# Nanobody variants against a BolA family regulator

A lone histidine stands out on a helix of the target, a BolA family transcriptional regulator from Alphaproteobacteria, beside a strand that mixes acidic and hydrophobic residues. Nothing here has been assayed: all structures and effects on binding are a model's predictions.

Target sequence: MPQLTDRLSRIHELLTEAFQPVELEITDDSAKHAGHAGARPEGETHYSVRIISAAFEGLSRVQIQRSVMLALQQEFDTGLHALALKANAPKS

Starting nanobody: EVQLVESGGGLVQPGGSLRLSCAASGRISPISNKAWYRQAPGKGRELVAGINYKRIAKYADSVKGRFTISRDNAKNTLYLQMNSLRPEDTAVYYCAASSRIRGRTVLTEEEDFNYWGQGTLVTVSS

Computed backbone of the complex, before any changes:
């Protein structure tokens, strides 16, 4: 596939590659934040992610959040303003 | 501005075929969940078919075996091939897209879709 040009596609790819999640839900919330700080006319600034991955087993909440933020570093560098994250290991 | 534009509607005889297209523009993701809905006069809007980024599809019972939803992610375009058309298929057909991906789930609830086209009219009449 050609290089992904939209942020939803890029977040999906980055999180899939980093964590091979068993569940991944991504929502572009940017329309809910139009006119607020960090919002941009082109959108793609506010996202919610729910992710379940075995890669999170044994990690604290802070360690999980840090690993996700590192995986998405380039997105934060290029306009991702806010991420609402719900990340867990699979339940047994 | 985000926009979905349907085309391909028209008048067709019963038993005929039409292919609808929906061009997505703006920031609508090529991998988002997409769907076709329709609304017949005096009725509520109903799902025709939904499709996820892996091209897994779900269909309303009334169109199974006759309609095929498909997508071209490189062109950010959604299609509906409608075969064996019946008078009861007469409706305005809407393209819909979500700002949300839920794994391999095919989104089928109207509330899941944030973007809607203006619709294209399909009339099936002898």
């Amino acid at each position: 596939m050609p290089q992904l040009t939209d942020r939803l596609s890029r977040i999906h790819e980055l999180l899939t590659e980093a964590f091979q999640p068993v569940e991944l839900e991504i929502t572009d919330d940017s329309a809910k934040h139009a006119g607020h700080a960090g919002a941009r006319p082109e959108g793609e600034t506010h996202y919610s992610v729910r992710i379940i991955s075995a890669a999170f087993e044994g990690l604290s909440r802070v360690q999980i959040q840090r690993s996700v933020m590192l995986a998405l570093q380039q997105e934060f560098d290029t306009g991702l303003h806010a991420l609402a994250l719900k990340a867990n290991a699979p339940k047994s | 501005e985000v926009q979905l534009v349907e085309s391909g509607g028209g008048l067709v005889q019963p038993g005929g075929s039409l292919r609808l297209s929906c061009a997505a523009s703006g920031r609508i993701s090529p991998i988002s969940n997409k769907a076709w809905y329709r609304q017949a006069p005096g009725k509520g809007r109903e799902l025709v078919a939904g499709i996820n980024y892996k091209r897994i599809a779900k269909y309303a019972d009334s169109v199974k075996g006759r309609f095929t939803i498909s997508r071209d992610n490189a062109k950010n375009t959604l299609y509906l091939q409608m075969n064996s058309l019946r008078p009861e298929d007469t409706a305005v057909y809407y393209c819909a897209a979500s700002s949300r991906i839920r794994g391999r789930t095919v989104l089928t609830e109207e509330e899941d879709f944030n973007y809607w086209g203006q619709g294209t009219l399909v009339t099936v009449s002898s």

Numbering is sequential along each chain, and mutations are always in the binder. Initially, CDR1 and CDR2 meet the helix bearing that histidine, target H12, while CDR3 makes backbone hydrogen bonds with target L24, I26 and D28. Each mutant is built on and compared with the template, the best design so far.

## 1. S29→T + I101→V + G103→Y

In the computational screen, S29→T + I101→V + G103→Y is predicted to weaken binding. In the template, binder S29 hydrogen-bonds to target D6 and S9, binder I101 rests against target L8 and H12, and binder G103 pairs with target L24. The mutant cannot be placed reliably, and no single mutation can be blamed.

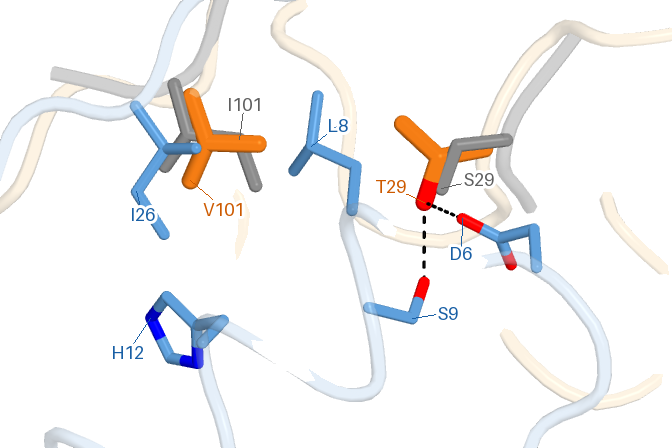
I101→V and S29→T (old side chains gray, new orange) near target D6, L8, S9 and H12 (blue). In every panel, a dashed line is a polar contact in that particular model; some don't hold up in repeat predictions, and the text doesn't count them.

## 2. R27→F

If R27→F goes ahead, the template is expected to remain the better binder. The arginine lies against target E42 and E44, hydrogen-bonding to the former's backbone. Phenylalanine's placement is uncertain, but it plausibly suits this acidic loop less well.

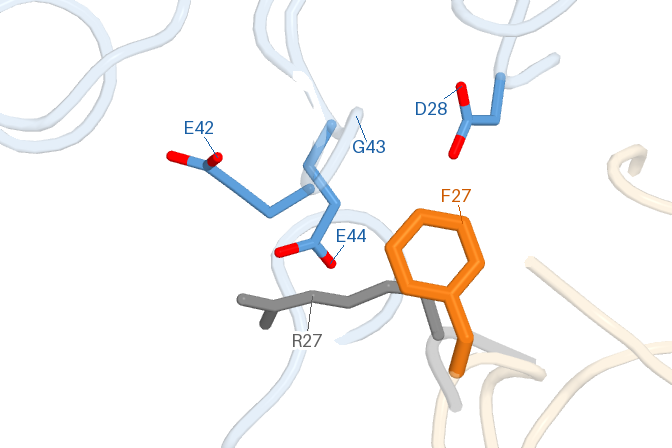
R27→F near target E42 and E44.

## 3. S29→W

The S29→W mutant looks like a step backward in the model. No dependable pose emerges, but tryptophan may be too bulky to replace serine's hydrogen bonds to target D6 and S9.

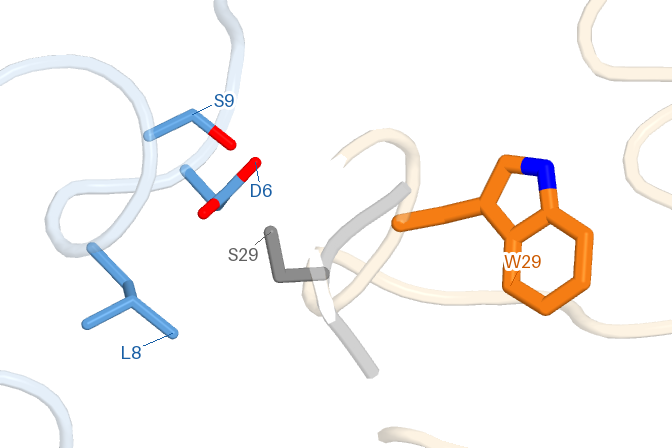
S29→W beside target D6, L8 and S9.

## 4. S29→V + S99→F + R100→S

Against the target, S29→V + S99→F + R100→S is predicted to perform worse than the template. It removes the hydroxyl of binder S29, that of binder S99 beside target D28, and the arginine salt-bridged to target E25. The new contacts are unresolved.

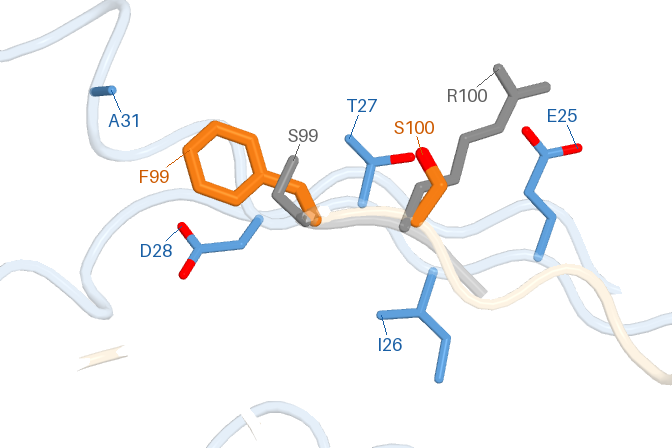
S99→F and R100→S, laid onto the template's pose, near target E25, T27 and D28.

## 5. S29→N

S29→N loosens the binder's predicted hold. Asparagine can hydrogen-bond, yet yields no trustworthy pose, suggesting that serine's small size matters beside target D6, L8 and S9.

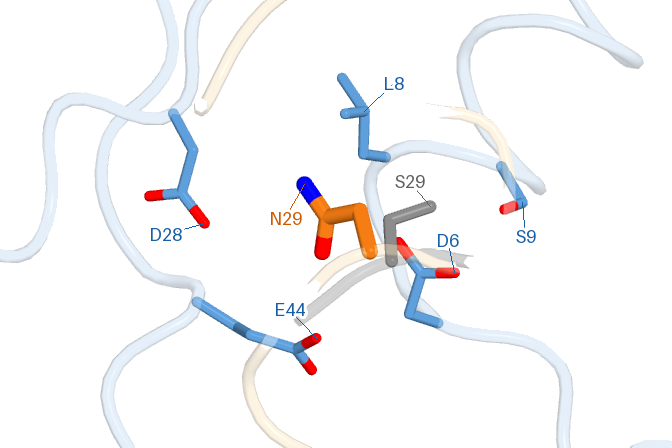
S29→N near target D6, L8 and S9.

## 6. G103→I

With G103→I, predicted affinity rises sharply. Isoleucine keeps glycine's backbone hydrogen bond to target L24 and adds packing against target E23 and L24, probably reinforcing the strand pairing. Binder I101 also reaches target I26, the salt bridge to target E25 passes from binder R100 to R102, and binder R27 leaves target E42. This becomes the template.

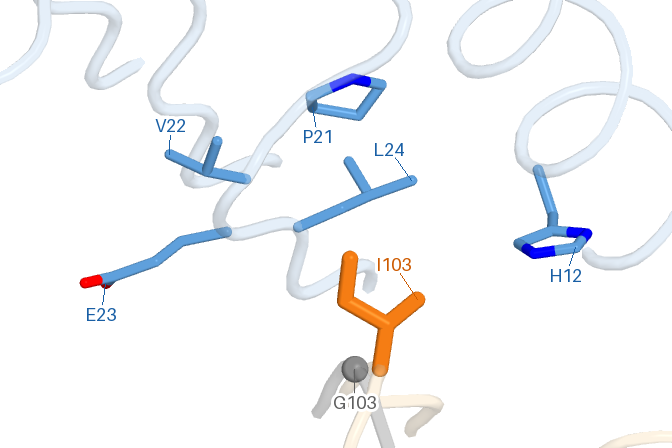
G103→I beside target E23 and L24.

## 7. S29→Q + R100→V + I103→Y

The screen predicts that S29→Q + R100→V + I103→Y greatly weakens binding. The replaced residues touch the target's helix, its E25 and T27, and its E23 and L24, respectively. Without a credible pose, it is unclear which contacts survive.

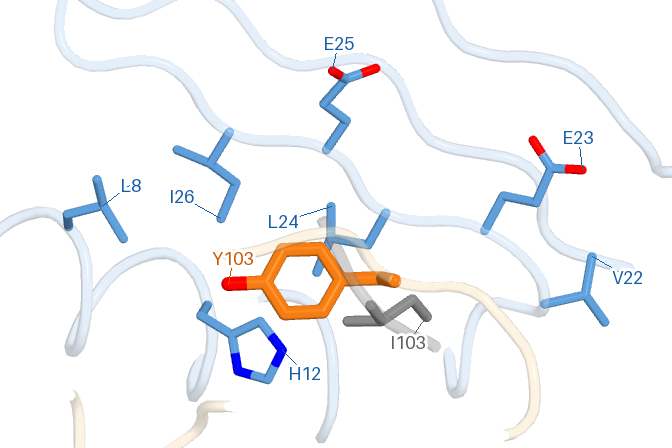
I103→Y near target V22, E23 and L24.

## 8. S99→N

If S99→N is made, the mutant is expected to outperform the template. Like serine, asparagine packs against target D28 and hydrogen-bonds to its backbone, so the contacts do not explain the gain. The mutation is carried forward.

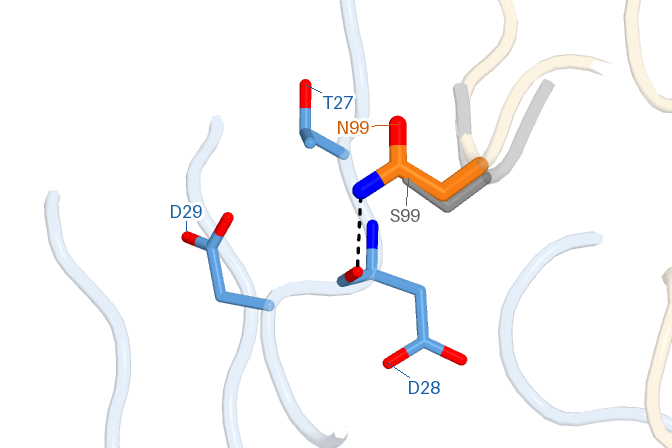
S99→N beside target T27, D28 and D29.

## 9. P30→K + I31→Y + R102→L

The P30→K + I31→Y + R102→L mutant looks like a setback in the model. Lysine trades proline's contact with target D6 for a salt bridge to target E13, to which tyrosine also hydrogen-bonds. Leucine still touches target E25 but loses arginine's salt bridge. New polar contacts need not bring a net gain.

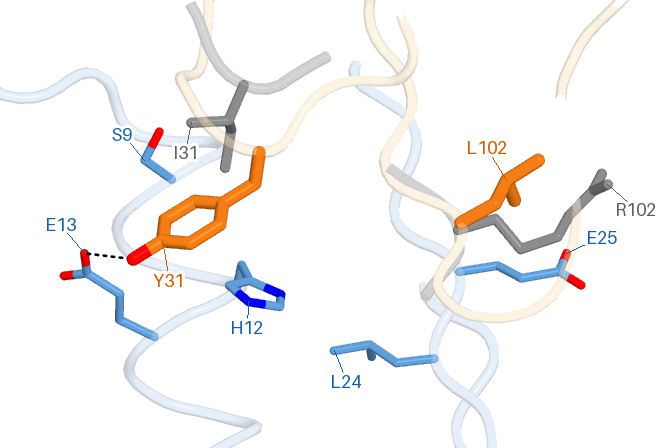
I31→Y and R102→L near target H12, E13 and E25.

## 10. S29→H + I31→R + Y53→S

The S29→H + I31→R + Y53→S form is computed to perform far worse than the template. Histidine hydrogen-bonds to target D6 and D28, and arginine pairs with target E13. However, binder I31's packing against target S9 and H12 disappears, and serine only grazes target H12 where tyrosine rested. Uncovering the helix may outweigh the additions.

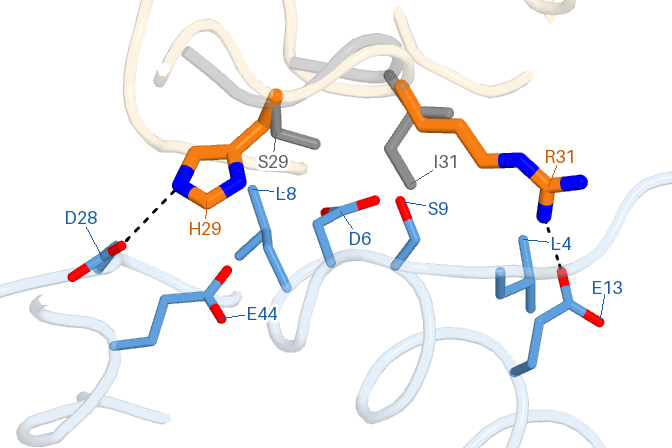
S29→H and I31→R near target D6, E13 and D28.

## 11. R104→T

R104→T leaves the modelled hold much looser. Arginine hydrogen-bonds to the backbone of target P21 and V22 and packs against the latter. Threonine here only brushes target V22 and E23, apparently leaving this end of the strand without replacement contacts.

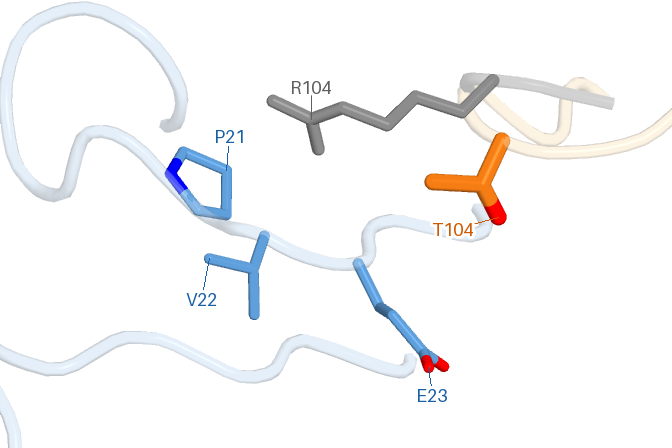
R104→T beside target P21, V22 and E23.

## 12. P30→H

With P30→H, affinity is expected to stay about the same. Proline's packing against target D6 gives way to a backbone hydrogen bond with that residue, seemingly an even trade. The template keeps proline.

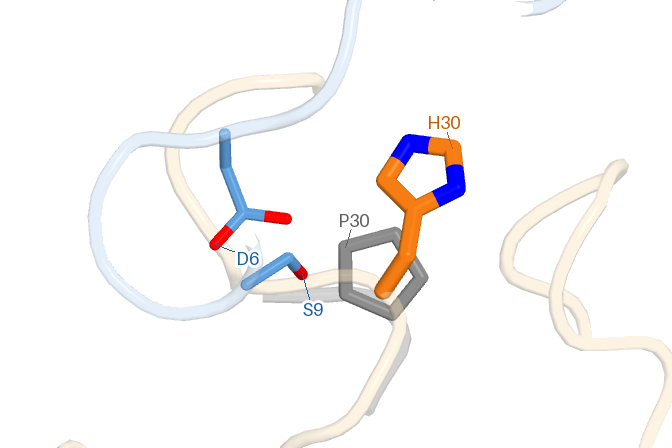
P30→H near target D6 and S9.

## 13. I31→L

In the screen, I31→L is predicted to leave binding essentially unchanged. Leucine keeps the contact with target S9 and exchanges target H12 for L4, suggesting that either aliphatic shape serves. Isoleucine stays.

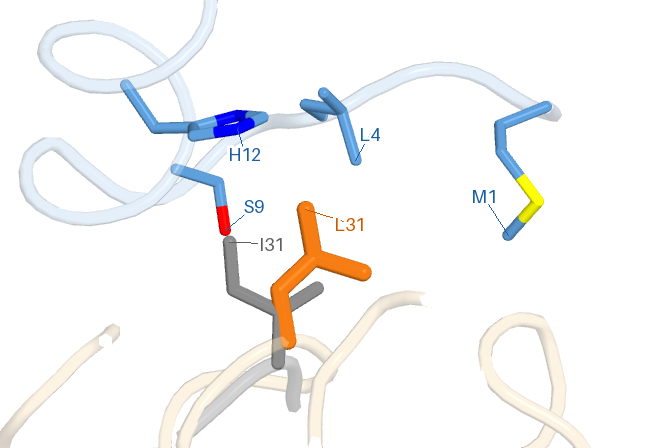
I31→L near target L4, S9 and H12.

## 14. R102→T

If R102→T goes ahead, the template is predicted to remain the stronger binder. Threonine retains packing against target E25 but gives up the salt bridge. That may be the cost in this setting, although binder R104 gains one with target E23.

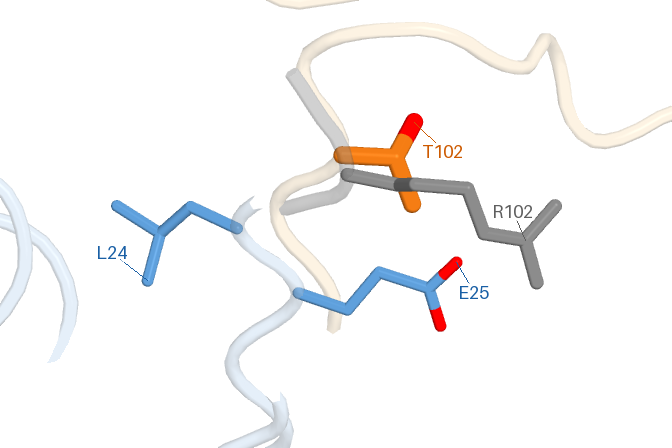
R102→T beside target L24 and E25.

## 15. R27→Q + N99→S + I103→Y

The R27→Q + N99→S + I103→Y mutant looks like a large step backward in the model. Binder position 27 stays marginal, and tyrosine keeps isoleucine's partners, target E23 and L24. Serine reverses an earlier gain and drops a hydrogen bond to target D28, while binder R104 loses target V22. The causes cannot be separated.

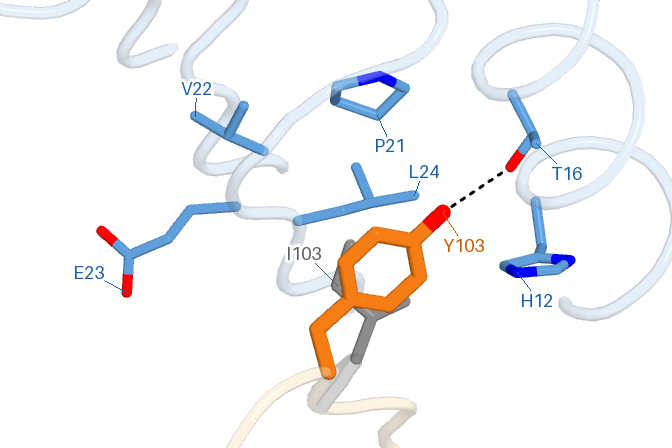
I103→Y beside target V22, E23 and L24.

## 16. Y53→V + R102→T + R104→T

Against the target, Y53→V + R102→T + R104→T is predicted to perform better than the template. Valine scarcely reaches target H12, and binder T102 touches target E25 without a salt bridge. Binder T104 exchanges arginine's contacts with target P21 and V22 for packing and a hydrogen bond with target E23.

That attachment, missing in mutant 11, may help explain why two individually harmful threonines work here, though Y53→V is never tested alone. All three mutations enter the template.

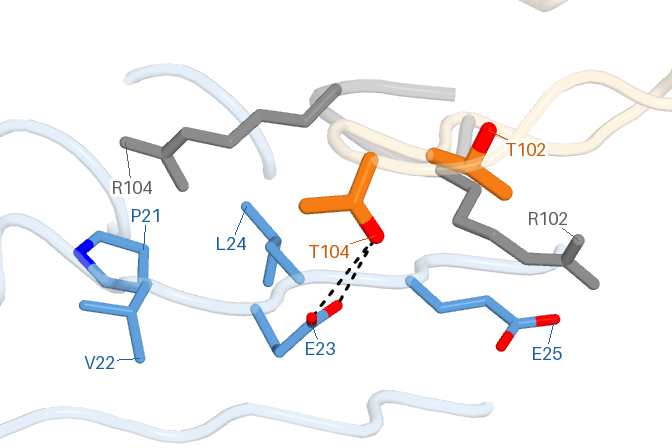
R104→T and R102→T along target V22, E23 and E25.

## 17. I101→F

I101→F leaves the predicted grip far looser. Phenylalanine keeps isoleucine's contacts with target L8 and H12 and adds packing against target L24 and I26. Yet binder N99 loses packing with target D28, and binder R100 its hydrogen bond to target T27. The larger ring may crowd the space between helix and strand.

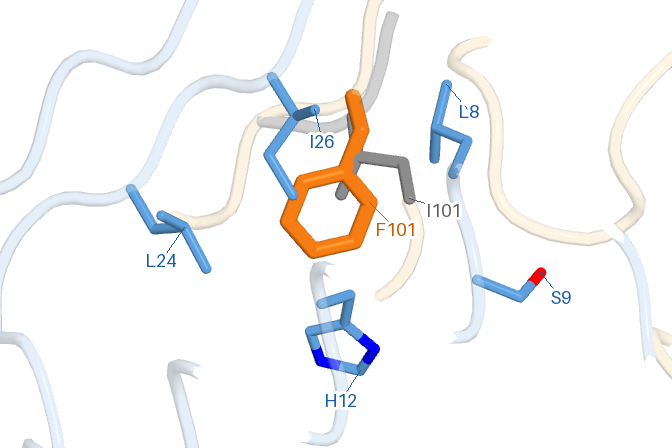
I101→F among target L8, H12, L24 and I26.

## 18. N99→H

With N99→H, predicted affinity stays roughly level. Histidine preserves both the packing and the backbone pairing with target D28, which probably explains the tolerance. The template keeps asparagine.

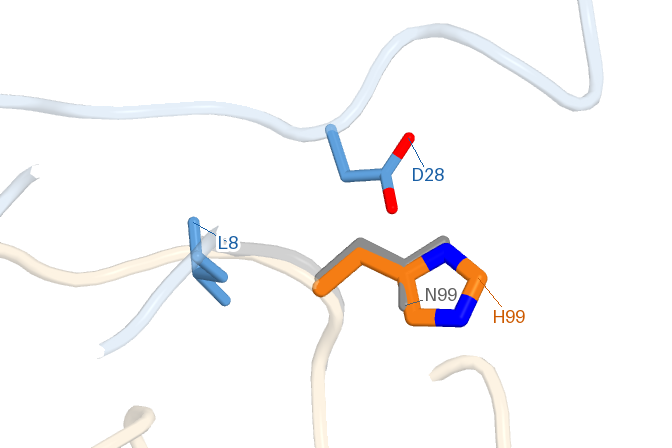
N99→H near target L8 and D28.

## 19. P30→H

On the current template, P30→H is predicted to leave binding about the same. Both residues merely skim the target around its D6 and S9, so little seems to be at stake. Proline stays.

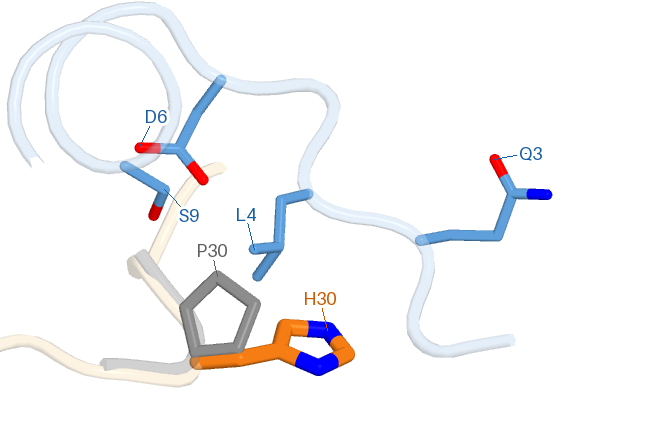
P30→H near target Q3, L4, D6 and S9.

## What the predictions favor

The best design is mutant 16, carrying Y53→V + S99→N + R102→T + G103→I + R104→T. It is predicted to bind far better than the start, with a confidently modelled interface.

Final nanobody: EVQLVESGGGLVQPGGSLRLSCAASGRISPISNKAWYRQAPGKGRELVAGINVKRIAKYADSVKGRFTISRDNAKNTLYLQMNSLRPEDTAVYYCAASNRITITTVLTEEEDFNYWGQGTLVTVSS

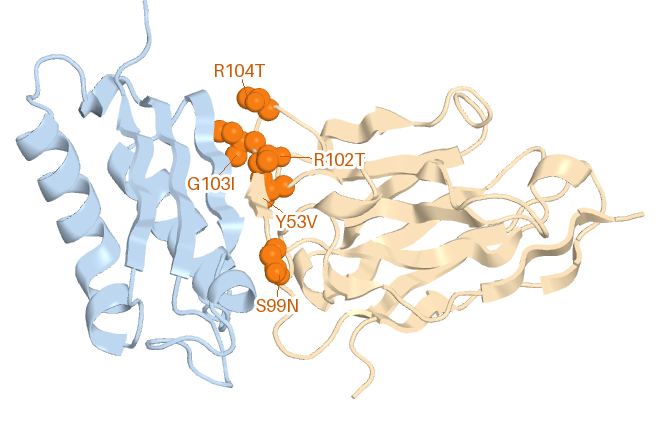
The final complex, with the target pale blue, the binder pale orange and side chains that differ from the start as orange spheres.

The predictions favor a CDR3 whose backbone at positions 99, 101 and 103 pairs with target D28, I26 and L24. Isoleucine suits both 101, against target L8 and H12, and 103, against target E23 and L24. Asparagine or histidine serves at 99. Along the acidic strand, binder R100 supplies a salt bridge to target E25, while binder T102 and T104 are favored only as a package with V53.

In CDR1, the model prefers a small serine at 29, isoleucine or leucine at 31, and arginine at 27 near target E44, while position 30 tolerates histidine. It argues against enlarging 29, placing phenylalanine at 27 or 101, introducing either CDR3 threonine alone, and, more tentatively, trading packing on the target's helix for extra polar contacts.